# Fitting a minibinder to a histidine kinase surface

How can a small helical protein cover a surface where oily side chains sit among charged ones? Burying nonpolar groups is generally favorable, but a charge stripped of its water needs a partner in return. This site on a multi-sensor signal transduction histidine kinase poses that problem across strands, loops and helices.

The target sequence, which may represent one domain of the protein, is: MNRQQILDLYEWAPGVCFRDPDKGEVLTAHVKTIRPAAGGIQDVRACRECVMAMEERRQRAAARKGQPYTPGRLAIE

The starting binder, 78 residues long, is: SPEEEEERRLFIIALSYAADTVKYELDPDDPQFRKEVIRFAKRNMKRLKEFGKRFPRYRKEATEAYNKYQELLNKVLQ

This is the structural model for those sequences.
């Protein structure tokens, strides 16, 4: 699966990337839901570069275990 | 302004959760991930140190997030 096919699996909306907030408002995808100690629910969003980095890391981990990997499931865990 | 203060709070919250997320998915048997974590942690420690100098009222929170990245570094460098 190529980069664009993986990116197309996600819904993109304006937001702040959790790994690179200095980019300001860019297109992001939802990648995790976290409950901060201060209360509430935090939607963790990532830009395209960070989504690809997370996908590639999971793909490498699956390959090391001899397991298949299905992209597009960062938020499912 | 209230909007600027909220952005400053969200910056620290986002970087703190980024450290937590990387810790959750830490894979010590992946050399490429280890290299990525080193670069990522060093970059964000620098950002947090700079942020704490610029905005002293958030220095405590910025230091707490900085320490999370220091612990990630310690883990991958041992």
């Amino acid at each position: 699966m190529n980069r664009q096919q993986i990116l197309d699996l996600y819904e993109w909306a304006p937001g702040v990337c959790f790994r690179d907030p200095d980019k300001g408002e860019v297109l992001t995808a939802h990648v995790k839901t976290i409950r901060p100690a201060a209360g509430g629910i935090q939607d963790v969003r990532a830009c395209r570069e960070c989504v690809m980095a997370m996908e590639e890391r999971r793909q490498r981990a699956a390959a090391r275990k001899g397991q298949p990997y299905t992209p597009g499931r960062l938020a499912i865990e | 302004s209230p909007e600027e203060e909220e952005e400053r709070r969200l910056f620290i919250i986002a970087l703190s959760y980024a450290a937590d997320t990387v810790k959750y998915e830490l894979d010590p048997d992946d050399p490429q991930f280890r290299k990525e974590v080193i670069r990522f942690a060093k970059r964000n420690m620098k950002r947090l140190k700079e942020f704490g100098k610029r905005f002293p009222r958030y220095r405590k929170e910025a230091t707490e997030a900085y320490n999370k990245y220091q612990e990630l570094l310690n883990k991958v460098l041992q």

All structures and binding outcomes here are computed predictions, and none comes from an experiment. Each round makes one or two substitutions in the parent, meaning the best design so far, and is judged against it.

## The connecting loop and its flanking helices

Round 1 makes Asp30Gln, which scores below the parent. The substitution removes a negative charge from the loop between the binder's first and second helices. Neither the starting design nor this variant can be placed reliably on the target, so contacts cannot explain the result.

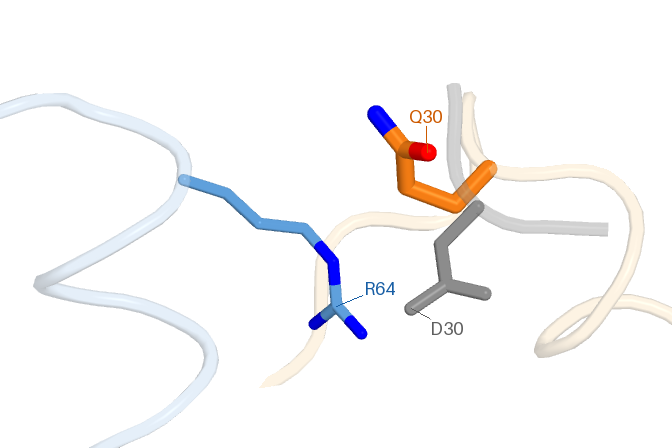
Asp30Gln near target Arg64, with the old binder laid onto the new pose; close-ups show the old side chain in gray, the new one in orange and target residues in blue. Each close-up shows one of several predicted models, with close polar atoms joined by dashes; a bond that most other predictions lack is treated as absent in the text.

Round 2 tries Asp30Pro and is predicted to diminish binding. Proline removes the same charge and also restricts the loop's backbone, but with no dependable pose the cause stays open.

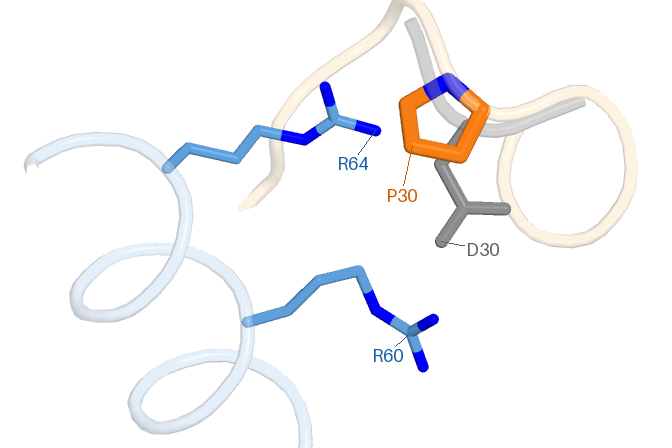
Asp30Pro with target Arg60 and Arg64, the old binder superimposed on the new pose.

In round 3, Glu25Met scores below the parent. An acid on the binder's first helix gives way to a flexible, nonpolar side chain, and the binder's placement remains uncertain.

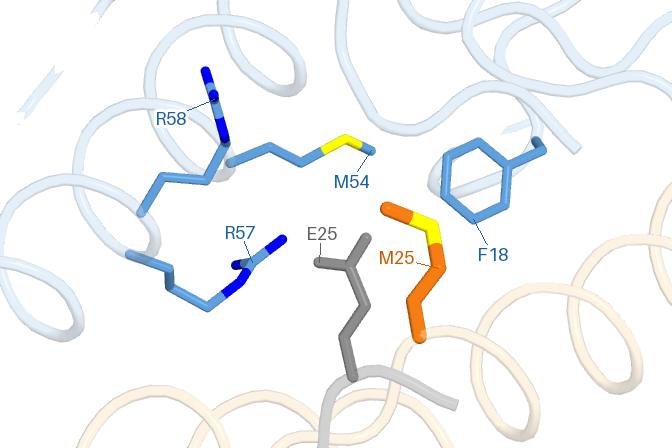
Glu25Met with target Phe18, Met54, Arg57 and Arg58.

Round 4 returns to the loop with Asp30Ser, and predicted binding diminishes. Again there are no trustworthy contacts to read. Three quite different neutral replacements have now fallen short of aspartate, which suggests that its charge matters.

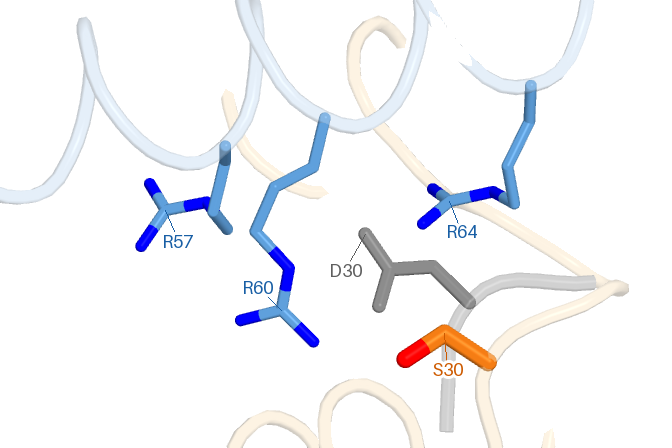
Asp30Ser with target Arg57, Arg60 and Arg64.

Round 5 combines Gln32Glu and Glu36Arg, a pair that scores below the parent. The binder's second helix gains an acid at one position and reverses a charge about a turn later. No reliable pose emerges, and the two effects cannot be separated.

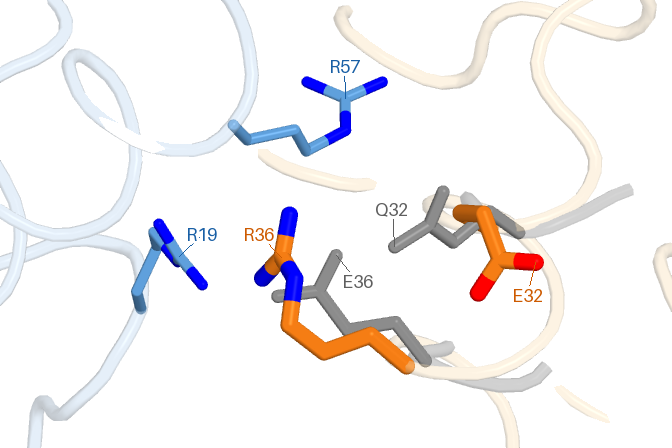
Gln32Glu and Glu36Arg with target Arg19 and Arg57, the old binder overlaid on the new pose.

## Facing the target's strands

Round 6 pairs Leu15Phe with Val22Asp and leaves predicted binding about the same. The first helix acquires an aromatic ring and an acid without settling into a definite position on the target. The starting design remains the parent.

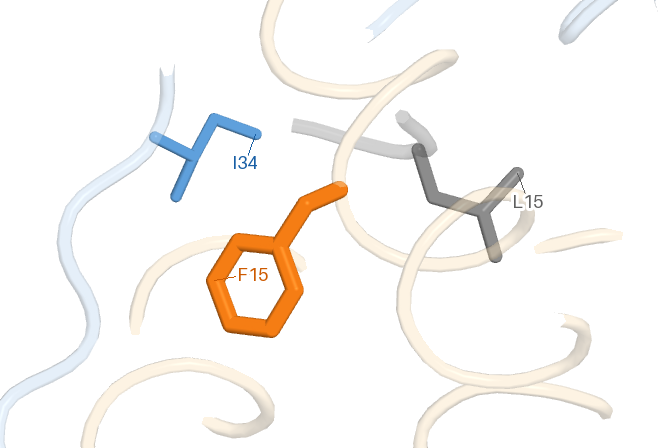
Leu15Phe near target Ile34, with the old binder laid onto the new pose.

Round 7 introduces Thr21Val and Phe33Tyr, which together are predicted to boost binding. For the first time, the binder takes up a credible pose. Its Val21, on the first helix, nestles against target Phe18 and the strand residues Ile34 and Val44, while its Tyr33, on the second helix, rests against target Arg57.

Valine resembles threonine in shape but has a methyl in place of the hydroxyl, which plausibly suits this oily patch. Tyrosine keeps the ring and adds a polar tip, a reasonable match for an arginine-rich neighborhood. Either could account for the gain, and both are carried forward.

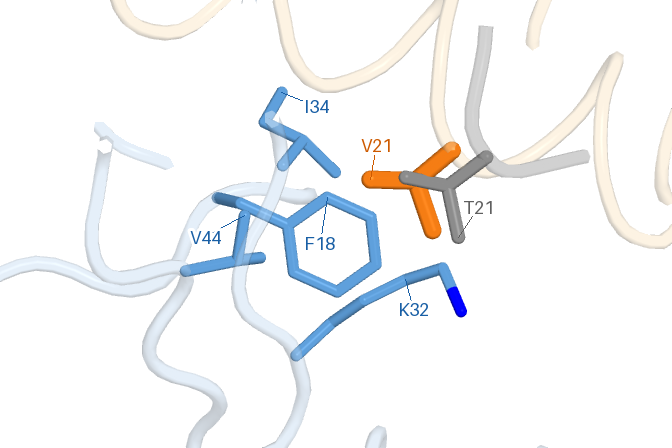
Thr21Val with target Phe18, Lys32, Ile34 and Val44.

In round 8, Tyr17His with Asp30Glu scores below the new parent. In that parent, binder Tyr17 lies against target Ile34, Pro36 and Gln42, and binder Asp30 forms salt bridges with target Arg60 and Arg64. The variant no longer docks convincingly. Histidine's smaller ring may cover the patch poorly, or glutamate's extra length may misplace the charge; this round cannot tell which.

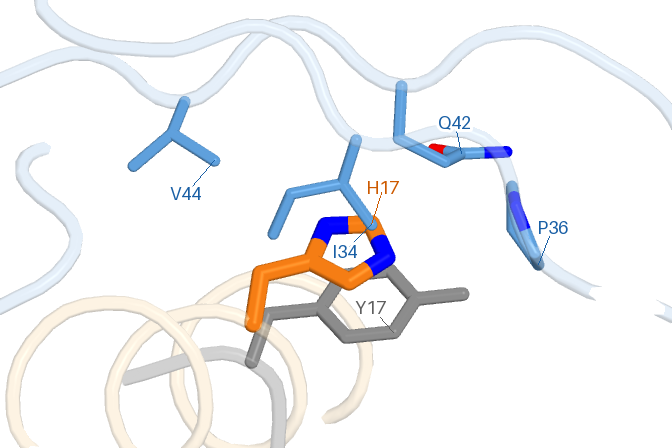
Tyr17His with target Ile34, Pro36, Gln42 and Val44.

## Facing the arginine-rich helix

Round 9 makes Asp30Tyr, which scores far below the parent. A bulky neutral ring cannot reproduce the aspartate's salt bridges to target Arg60 and Arg64, and the pose becomes unreliable. The loss of that charge pairing could also explain the glutamine, proline and serine results.

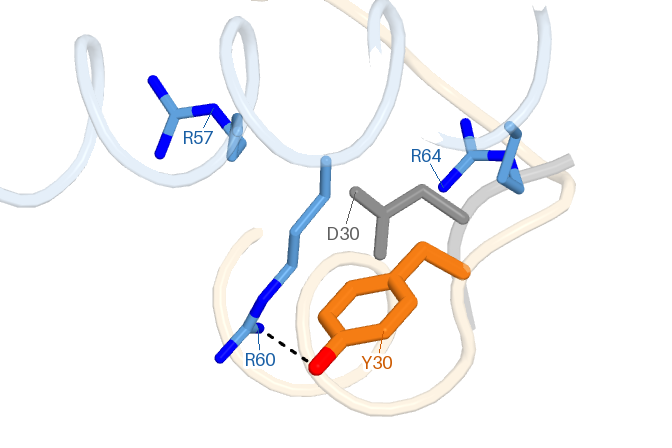
Asp30Tyr with target Arg57, Arg60 and Arg64.

Round 10, Glu25Lys, is predicted to diminish binding sharply. The parent's Glu25 forms salt bridges with target Lys32, Arg57 and Arg58, and its backbone hydrogen-bonds to Arg57. With lysine, the binder has no well-defined placement. The likely reason is that the cluster of positive charges loses its partner and meets another positive charge instead.

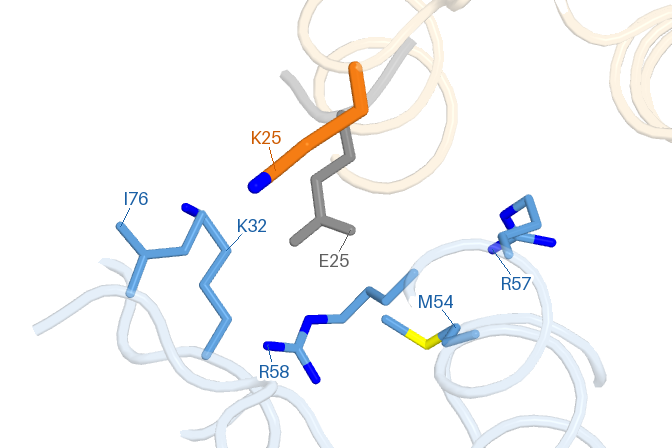
Glu25Lys with target Lys32, Met54, Arg57, Arg58 and Ile76.

## Along the binder's first helix

Round 11 tests Ala18Gly, and it scores above the parent. Binder Ala18 sits against target Phe18, whereas glycine only grazes that ring. Elsewhere, binder Phe11 gains contact with target Pro21 and binder Asp29 with target Arg64, while binder Val21 loses touch with target Ile34.

Glycine usually costs helix stability, and the reduced local contact does not explain the gain. Removing the methyl may let the helix settle differently against the target. Gly18 joins the parent.

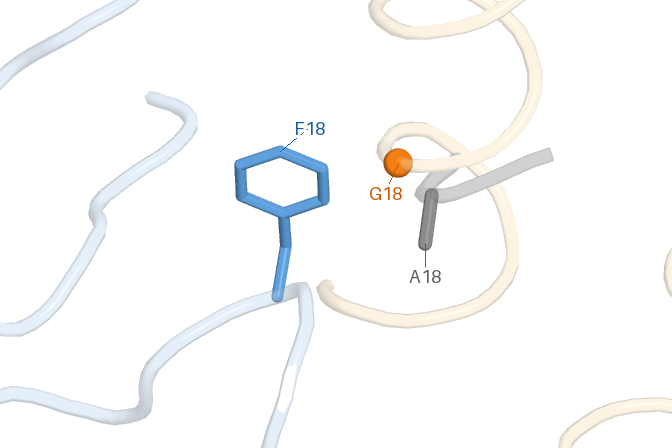
Ala18Gly beside target Phe18.

With Tyr17Lys in round 12, predicted binding diminishes. The tyrosine covers target Ile34, Pro36 and Gln42. Lysine keeps Gln42, reaches Val44 and hydrogen-bonds to the backbone of target Asp43, but leaves Ile34 and Pro36. Gains elsewhere, including a salt bridge from binder Glu25 to target Lys32, do not make up the difference. A broad ring appears to suit this partly nonpolar surface better than a slender charged chain, a reading also compatible with round 8.

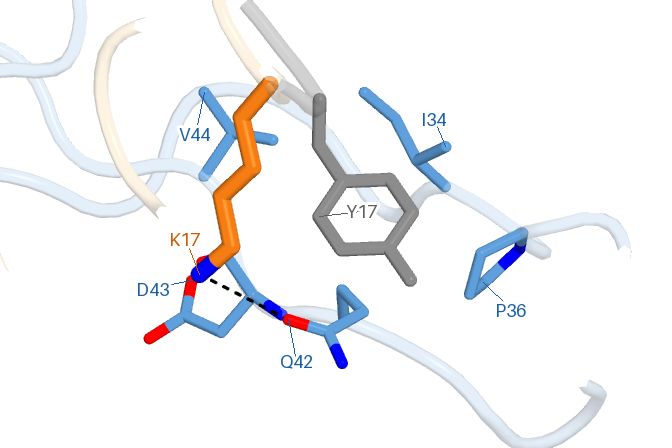
Tyr17Lys with target Ile34, Pro36, Gln42, Asp43 and Val44.

## Facing the target loop around Pro21

Round 13 makes Phe11Tyr and is predicted to boost binding. The ring still lies against target Pro21, and the new side chain also hydrogen-bonds to target Asp22. Since the two amino acids differ only by a hydroxyl, that bond is the probable source of the gain. Tyr11 is carried forward.

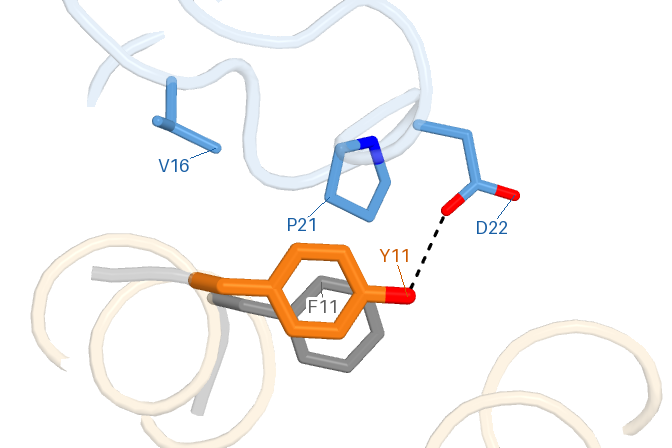
Phe11Tyr with target Val16, Pro21 and Asp22.

Round 14 changes the same position with Tyr11Asp, which scores below the parent. Aspartate still touches target Pro21 but loses the hydrogen bond to Asp22, whose charge it may also repel. Other packing disappears too: binder Ala14 with target Val16, binder Phe40 with target Phe18, and binder Arg47 with target Pro21. Taken together, rounds 13 and 14 suggest that this position benefits from a ring tipped with a hydrogen-bond donor.

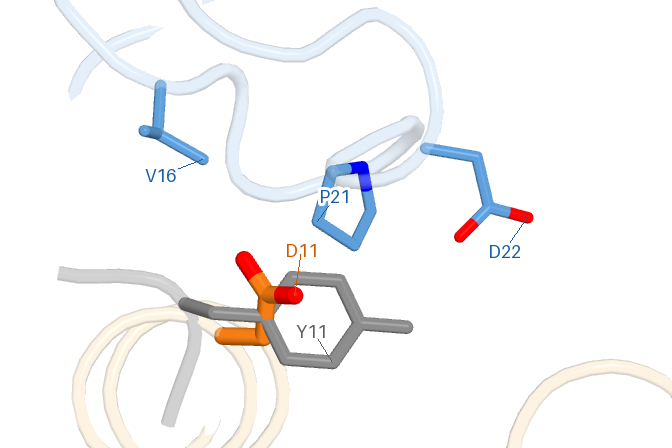
Tyr11Asp with target Val16, Pro21 and Asp22.

## Around the target's Phe18 and Arg19

In round 15, Glu25Trp is predicted to diminish binding. Tryptophan lies against target Phe18, Arg19 and Met54, giving up the glutamate's salt bridges to Lys32, Arg57 and Arg58. Binder Ile13 and Leu26 find new contacts, but binder Asp27 and Tyr33 lose their interactions with target Arg57, as does binder Phe40 with target Arg19. Methionine, lysine and tryptophan all lack the negative charge, and added packing apparently cannot replace it here.

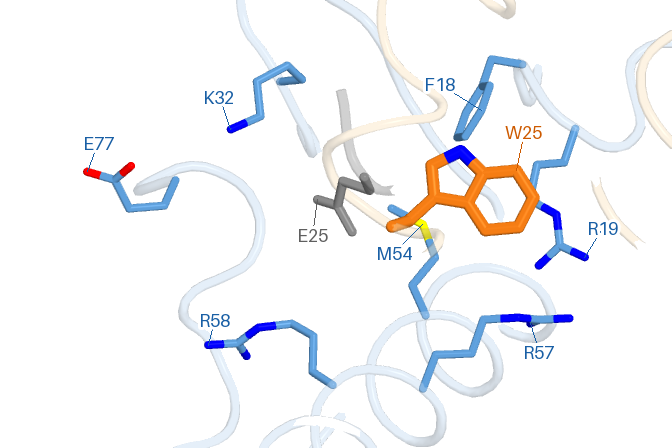
Glu25Trp with target Phe18, Arg19, Lys32, Met54, Arg57, Arg58 and Glu77.

Round 16 combines Glu7Leu and Val22Glu, and the pair scores far above the parent. Binder Val22 only brushes target Phe18, whereas Glu22 lies against the ring and forms a salt bridge with target Arg19. Binder Glu7 has no lasting contact, and Leu7 just skims target Val16 and Glu25. Nearby, the binder's own Glu25 gains packing with target Met54 and a backbone hydrogen bond to Arg57, and binder Asp27 comes to rest against Arg57. Binder Ala14 and Phe40 lose contact with target Phe18.

Glutamate is a tempting explanation, because its methylene groups can meet the ring while its carboxylate reaches the arginine. The shorter aspartate brings no gain in round 6, though with a different partner substitution and parent. Neither Leu7 nor Glu22 is tested alone, so the credit belongs to the pair, and both are kept.

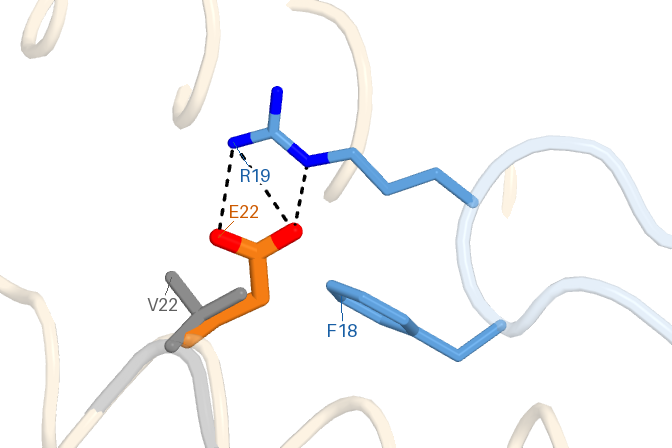
Val22Glu with target Phe18 and Arg19.

## The whole interface

The round 16 design is the best overall, scoring far above the start with a confidently modelled interface. It carries Glu7Leu, Phe11Tyr, Ala18Gly, Thr21Val, Val22Glu and Phe33Tyr.

Its sequence is: SPEEEELRRLYIIALSYGADVEKYELDPDDPQYRKEVIRFAKRNMKRLKEFGKRFPRYRKEATEAYNKYQELLNKVLQ

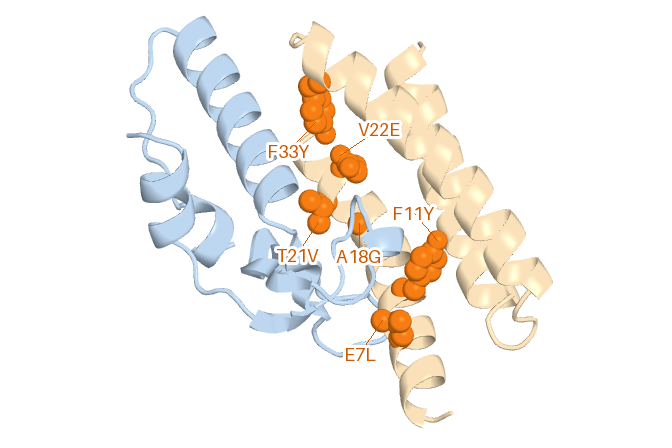
The final complex, with the target in pale blue, the binder in pale orange and side chains that differ from the start as orange spheres.

The predictions favor a first helix that meets the target's loops and strands with nonpolar and aromatic side chains. Binder Leu10 and Ala14 cover target Val16, and binder Leu15 meets target Pro21. Tyrosine suits binder position 11, spanning target Pro21 and Asp22, and position 17, over target Ile34, Pro36 and Gln42. Glycine is preferred to alanine at position 18, while valine at 21, tested only together with Tyr33, ends up against target Phe18, Lys32 and Val44.

Beside this packing, the predictions favor acids facing the target's arginines: binder Glu22 and Glu36 for Arg19, Glu25 for Arg57 and Arg58, Asp27 for Arg57 and Arg64, and Asp30 for Arg60. Glutamate is preferred at position 25 even though target Glu77 lies close by. The binder's second helix adds support, with Gln32 at target Arg60, Tyr33 at target Arg57, Phe40 at target Arg19 and Arg47 paired with target Asp22.

The changes to avoid are trading the tyrosines at binder positions 11 and 17 for charged side chains, and removing the acids at 25 and 30. The largest predicted losses come from a positive charge at 25 and a bulky neutral ring at 30.